How do you grip a protein surface that is mostly polar? The site in question, on the probable heavy metal-dependent transcriptional regulator HI_0293 from Haemophilus influenzae, offers lysines, arginines and serines, all comfortable in water, and only a few hydrophobic side chains. A binder has to repay the cost of displacing that water.

Here is the target: MNISEAAKLVGLSTKQIRDYEKMGLIKPAVRSLSGYRNYGESDLERLHFIRHSRNVGFSLHQIAQLLALQDNPKRSCREVKVLTAQHIATLNQQIEQLQKMVQKLQHWHDSCQGNDNPECLILNGLNG

And here is our starting design, a helical minibinder of 78 residues: GLTAEEEATLAEDRAEFRDLLDELDDEEAEDFLSDHISEQRAYVRREGSPVARAFLEFMEREERRHRRDVRRRARRRQ

Backbone model:
Amino acid sequence: MNISEAAKLVGLSTKQIRDYEKMGLIKPAVRSLSGYRNYGESDLERLHFIRHSRNVGFSLHQIAQLLALQDNPKRSCREVKVLTAQHIATLNQQIEQLQKMVQKLQHWHDSCQGNDNPECLILNGLNG
Amino acid sequence: GLTAEEEATLAEDRAEFRDLLDELDDEEAEDFLSDHISEQRAYVRREGSPVARAFLEFMEREERRHRRDVRRRARRRQ
């Protein structure tokens, strides 16, 4: 199938698919006799893997590591578990940062009377 | 001359390229054409095949067509 069909099927843009090829996350596309790219079922499976890994927040560097483990028939589940544990720790740190941001905004929001006066506790807090 | 297989492939690839291009807005189409032409030029340099050169020539014709269409649409808005 062509790059447009592959992109629609896996939920990526054509630019993303080409970028992943340039980065070595997928093999160079099989080319037609004229040089046009064709994608097979194994290409689509790999693109689905990349998309799903992105959806849970893995970086492209981490996805390259995961793909290398997937391609290694002697891999251990422990190696994959180490990568995911590191990623979970990173995501939990991000959750903590977002919670602090929410707490700041909630405090200013709750302190604001919602009146017609030009003085605003929310804006005063953002100005800092 | 091109073989029958090469001609059939070229016809399919031209149709697919045109369909993809026709789905894009003017800015996306410009980027698409630039990227594909640059890559196909590199491929032609490596392979040198008549069918690869014919596909490059097609892409370059589509680029010229795109530029004419953009100018035509701009004139109608005036």

All structures here are models, and every verdict on binding is a prediction drawn from them, with nothing measured. Residues belong to the binder unless I assign them to the target.

We begin with E16S/F17Q in helix 1, and computed binding goes up. The starting design has no reliable placement on the target. Now S16 hydrogen bonds to target N2 and rests against target Y36, which Q17 just grazes. Neutral polar side chains may suit this patch, though we can't divide the credit here. This mutant becomes the current lead.

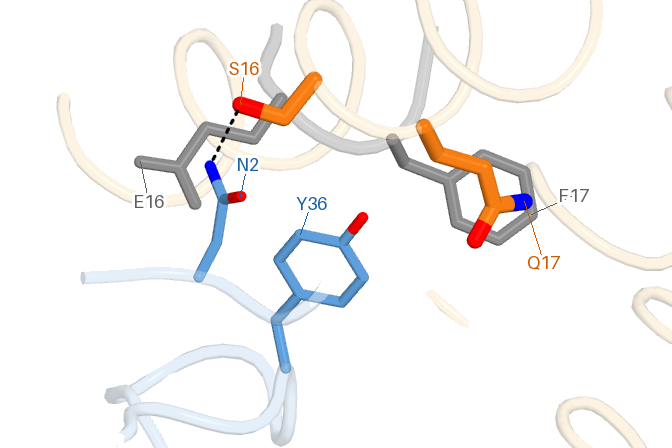
E16S/F17Q near target N2 and Y36, with old side chains gray, new ones orange and target residues blue. Dashes in these pictures mark polar contacts in a single prediction; some don't hold up in repeat predictions, and the text doesn't count them.

On that background, E39Q/V51N is predicted to be strongly deleterious. In the current lead, E39 on helix 2 forms salt bridges with target R18 and R37, while V51 on helix 3 lies against target L33 and S34. The mutant no longer docks convincingly. The lost charge, the lost hydrophobic contact or both could be responsible, and we keep neither mutation.

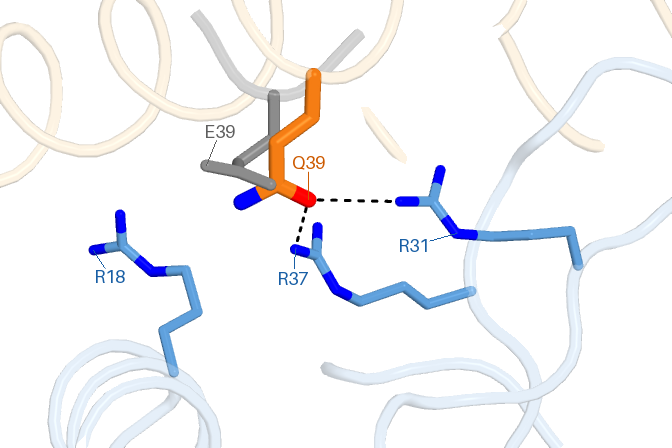
E39Q with target R18, R31 and R37.

S49T/V51I leaves computed binding about where it was. Loop residue 49 still only brushes target L33, and I51 meets target L33 and S34 as valine did. There seems to be room for an extra carbon but no reward for it, so the current lead stands.

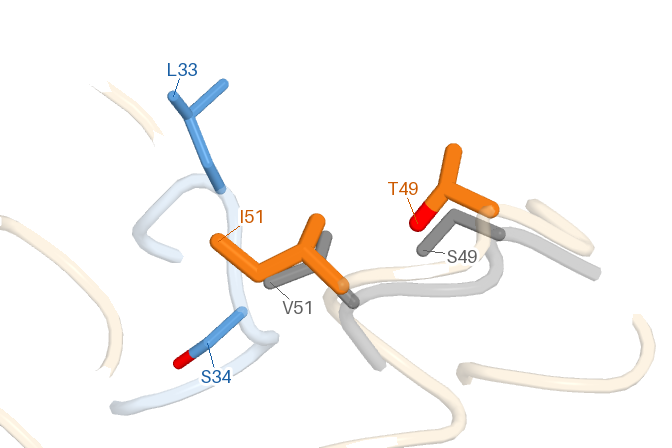
S49T/V51I beside target L33 and S34.

L20V, in helix 1, is expected to help. Leucine touched target S4 and T14, whereas valine settles against target N2 and I3. Hydrogen bonds also appear from S16 and the Q17 backbone to target Y36, and from E23 to target S4. Perhaps the shorter side chain lets the helix seat better. We carry V20 forward.

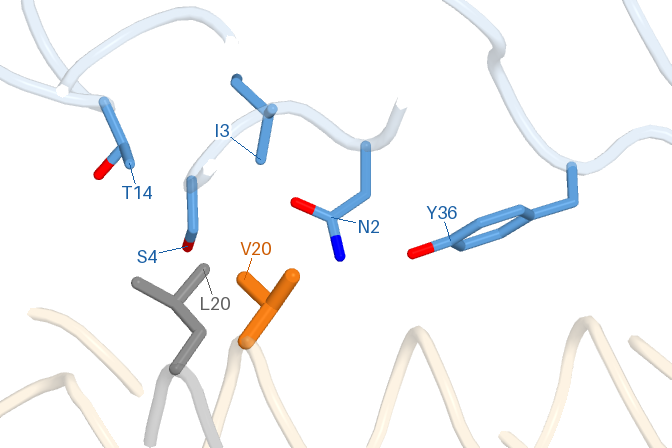
L20V among target N2, I3, S4, T14 and Y36.

With Q17F, computed binding goes down. The restored phenylalanine still contacts target Y36, but the backbone hydrogen bond is gone, and S16 loses its hold on that tyrosine too. The bulky ring may disturb the local geometry, so Q17 stays.

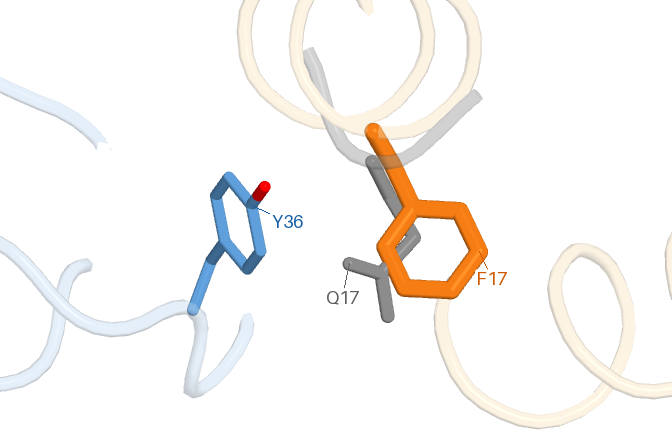
Q17F next to target Y36.

F55L, in helix 3, is predicted to be deleterious, though with some doubt. Leucine reaches the same partners as phenylalanine, target S34 and Y36, but S16 gives up its hydrogen bonds to target N2 and Y36 as other contacts form. The ring may support that neighborhood better, and we retain it.

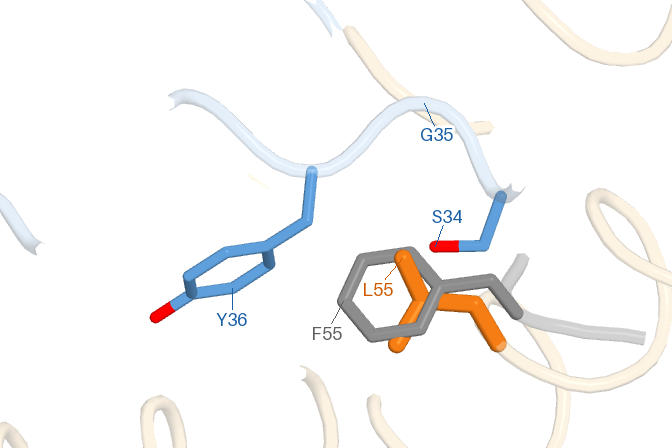
F55L with target S34, G35 and Y36.

V20D comes out neutral in the prediction. Aspartate exchanges valine's packing against target N2 and I3 for hydrogen bonds to target S4 and Y36, while S16 and Q17 lose theirs. The gains and losses apparently cancel, and valine remains in the current lead.

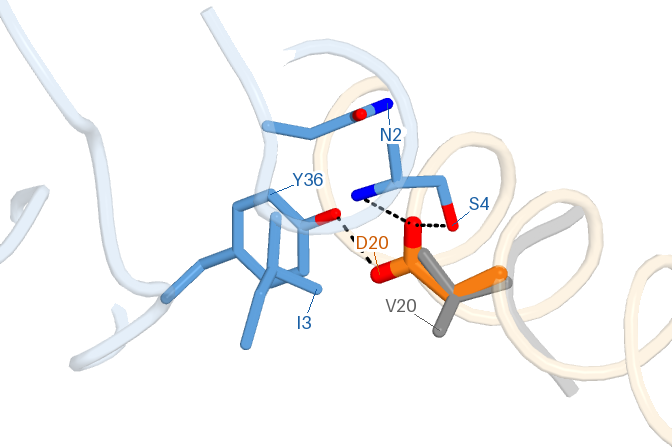
V20D with target N2, I3, S4 and Y36.

D13I/F55T is expected to hurt badly. D13, on helix 1, hydrogen bonds to target S32 and S34, and both it and F55 lean on target Y36. Isoleucine's side chain cannot accept those bonds, and threonine offers much less surface than a ring. Either change might explain why the model finds no dependable binding mode, and both are dropped.

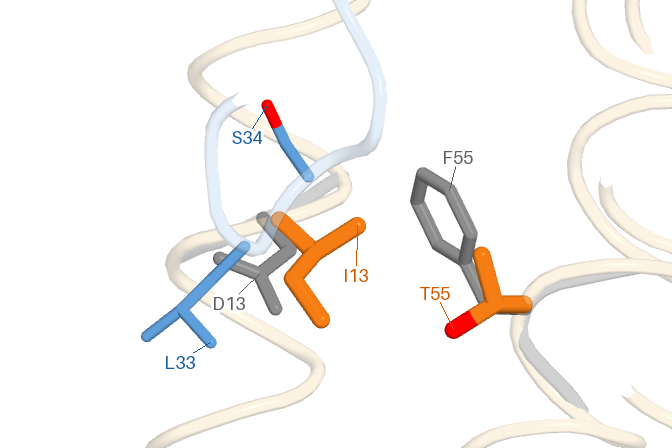
D13I/F55T near target L33 and S34, with the old binder overlaid on the new pose.

For L24Y/Y43R, computed binding goes down sharply. Loop residue 24 hardly reached target T14 before and now hydrogen bonds to it. R43, on helix 2, lies against target R31 and G35 as tyrosine did, but brings a positive charge beside an arginine. Repulsion is a plausible cause, as is the loss of hydrogen bonds from S16 and Q17. Neither mutation is kept.

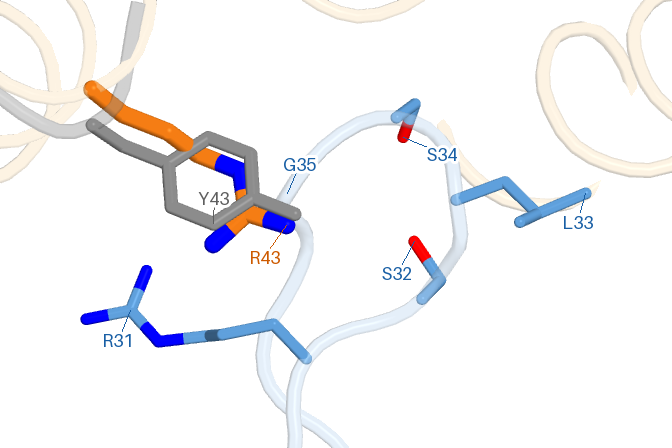
Y43R along target R31 through G35.

Y43T on its own is predicted to be deleterious. Threonine makes no lasting contact where tyrosine covered target R31 and G35, and new contacts elsewhere don't compensate. Position 43 seems to need reach, so the tyrosine stays.

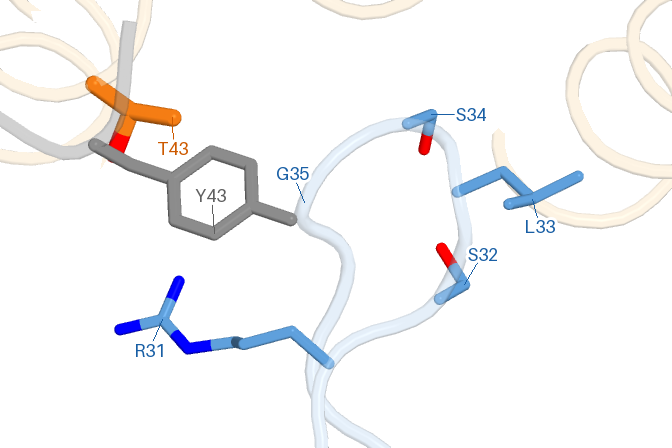
Y43T along target R31 through G35.

F55A sends computed binding far down. Alanine still touches target S34 but loses target Y36, as does S16. Taken with the milder, less certain result for leucine, this suggests that position 55 needs bulk to fill the space beside the target's tyrosine. We keep F55.

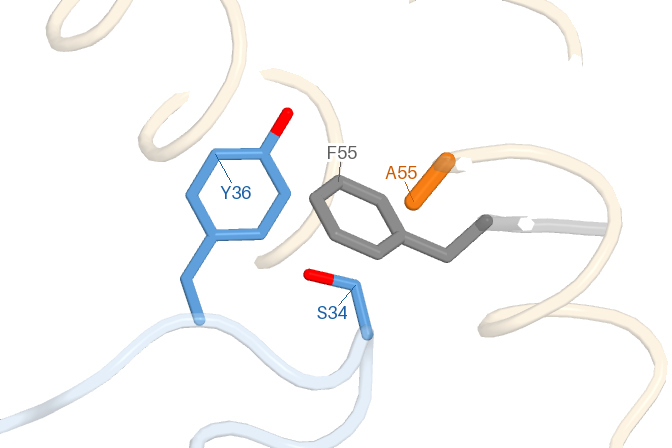
F55A beside target S34 and Y36.

D13I/E23D is predicted to be highly deleterious and is set aside. It removes the carboxylate that bonds to target S32 and S34, and shortens the one that reaches target S4 and K8. The resulting placement is too uncertain to interpret. Both mutants containing D13I behave this way, which casts suspicion on it, but we never see it alone.

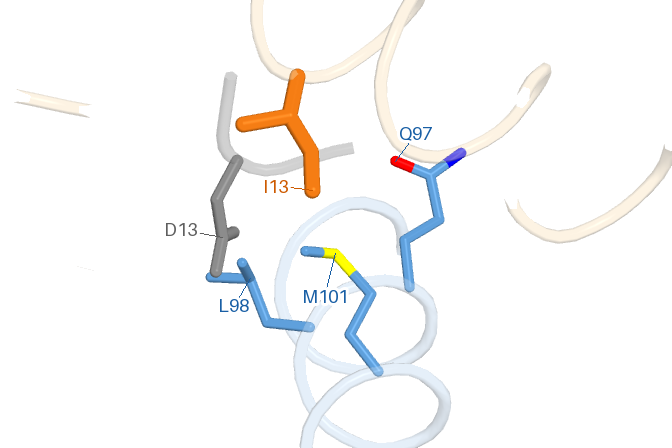
D13I with target Q97, L98 and M101, the old binder overlaid on the new pose.

D31E, in helix 2, is expected to help slightly. Aspartate engaged target R18 through a backbone hydrogen bond. Glutamate instead lies along target K15 and forms a salt bridge with it, presumably thanks to its extra methylene. Although F32 loses contact with target R18, this mutant becomes the current lead.

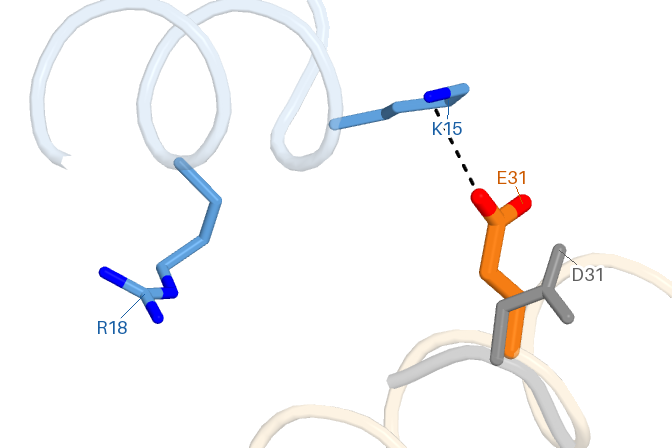
D31E with target K15 and R18.

With Q17M/E31D, computed binding goes down. Methionine keeps contact with target Y36, but the hydrogen bonds to it from S16 and the residue 17 backbone vanish, as they did with phenylalanine. D31, meanwhile, no longer holds target K15. Both losses may contribute, and the current lead is unchanged.

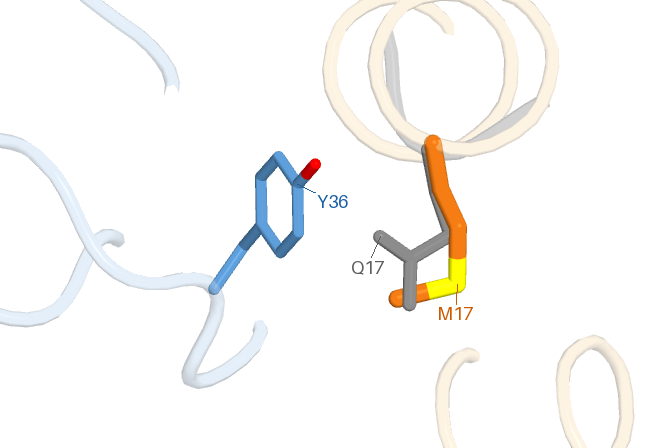
Q17M next to target Y36.

A15E is predicted to be neutral. Neither side chain at this helix 1 position makes steady contact with the target. The bridge from E31 to target K15 disappears without evident cost, suggesting it is a modest contributor. Alanine stays.

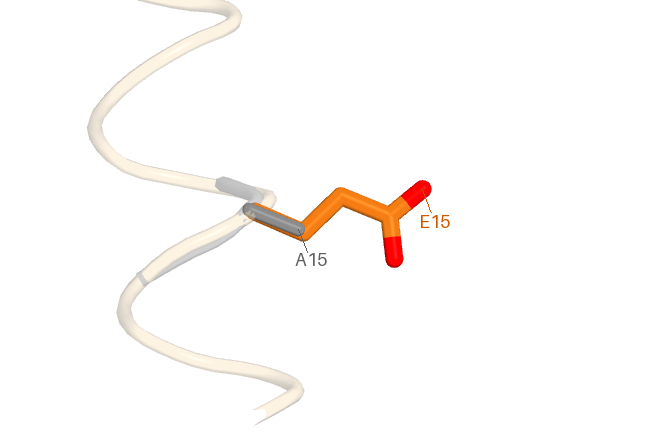
A15E, with no target residue close enough to draw.

H36E makes no real difference to computed binding. Histidine, on helix 2, rested against target R18. Glutamate forms salt bridges with target R18 and R37, and E39 gains bridges too. Why no benefit? Possibly these ion pairs only just repay the cost of shedding water, but the contacts alone don't tell us. We keep H36.

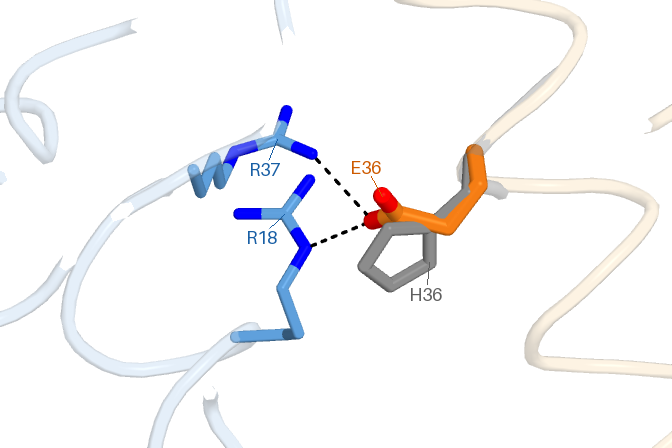
H36E with target R18 and R37.

E6I, early in helix 1, is expected to hurt. Glutamate only skimmed target L33, and isoleucine finds no steady partner. E5 and T9 also come away from that leucine, so the cost may arise indirectly from a shift of the helix. E6 is retained.

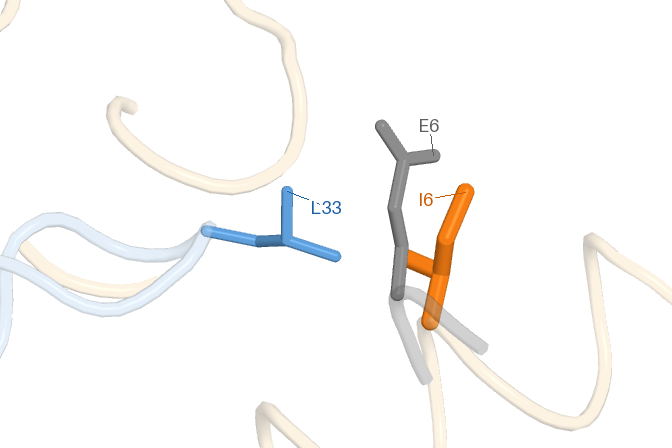
E6I near target L33.

The best design overall therefore carries E16S/F17Q/L20V/D31E. Its computed binding is far above that of the starting design, and its interface is modeled with moderate confidence.

Its sequence is: GLTAEEEATLAEDRASQRDVLDELDDEEAEEFLSDHISEQRAYVRREGSPVARAFLEFMEREERRHRRDVRRRARRRQ

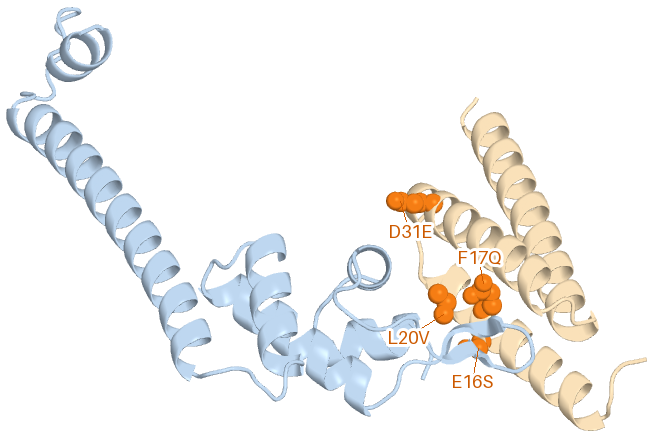
The final complex, with the target pale blue, the binder pale orange and side chains that differ from the start as orange spheres.

So what does this target want? The predictions favor a close fit around target Y36 and the neighboring loop. Helix 1 supplies polar partners: D13 for target S32 and S34, a small S16 for target N2 and Y36, and glutamine in preference to phenylalanine at 17. At 20, compact valine is favored over leucine, and aspartate does about as well. Packing comes from large aromatics at 43 and 55, with valine or isoleucine at 51.

Around that center, the models pair E23, E31, D35 and E39 with the target's lysines and arginines, although more acid at 15 or 36 brings no predicted gain. The predictions argue against shrinking 43 or 55, against isoleucine at 6 and, on the evidence of double mutants only, against giving up the carboxylates at 13 and 39 or placing a positive charge beside target R31.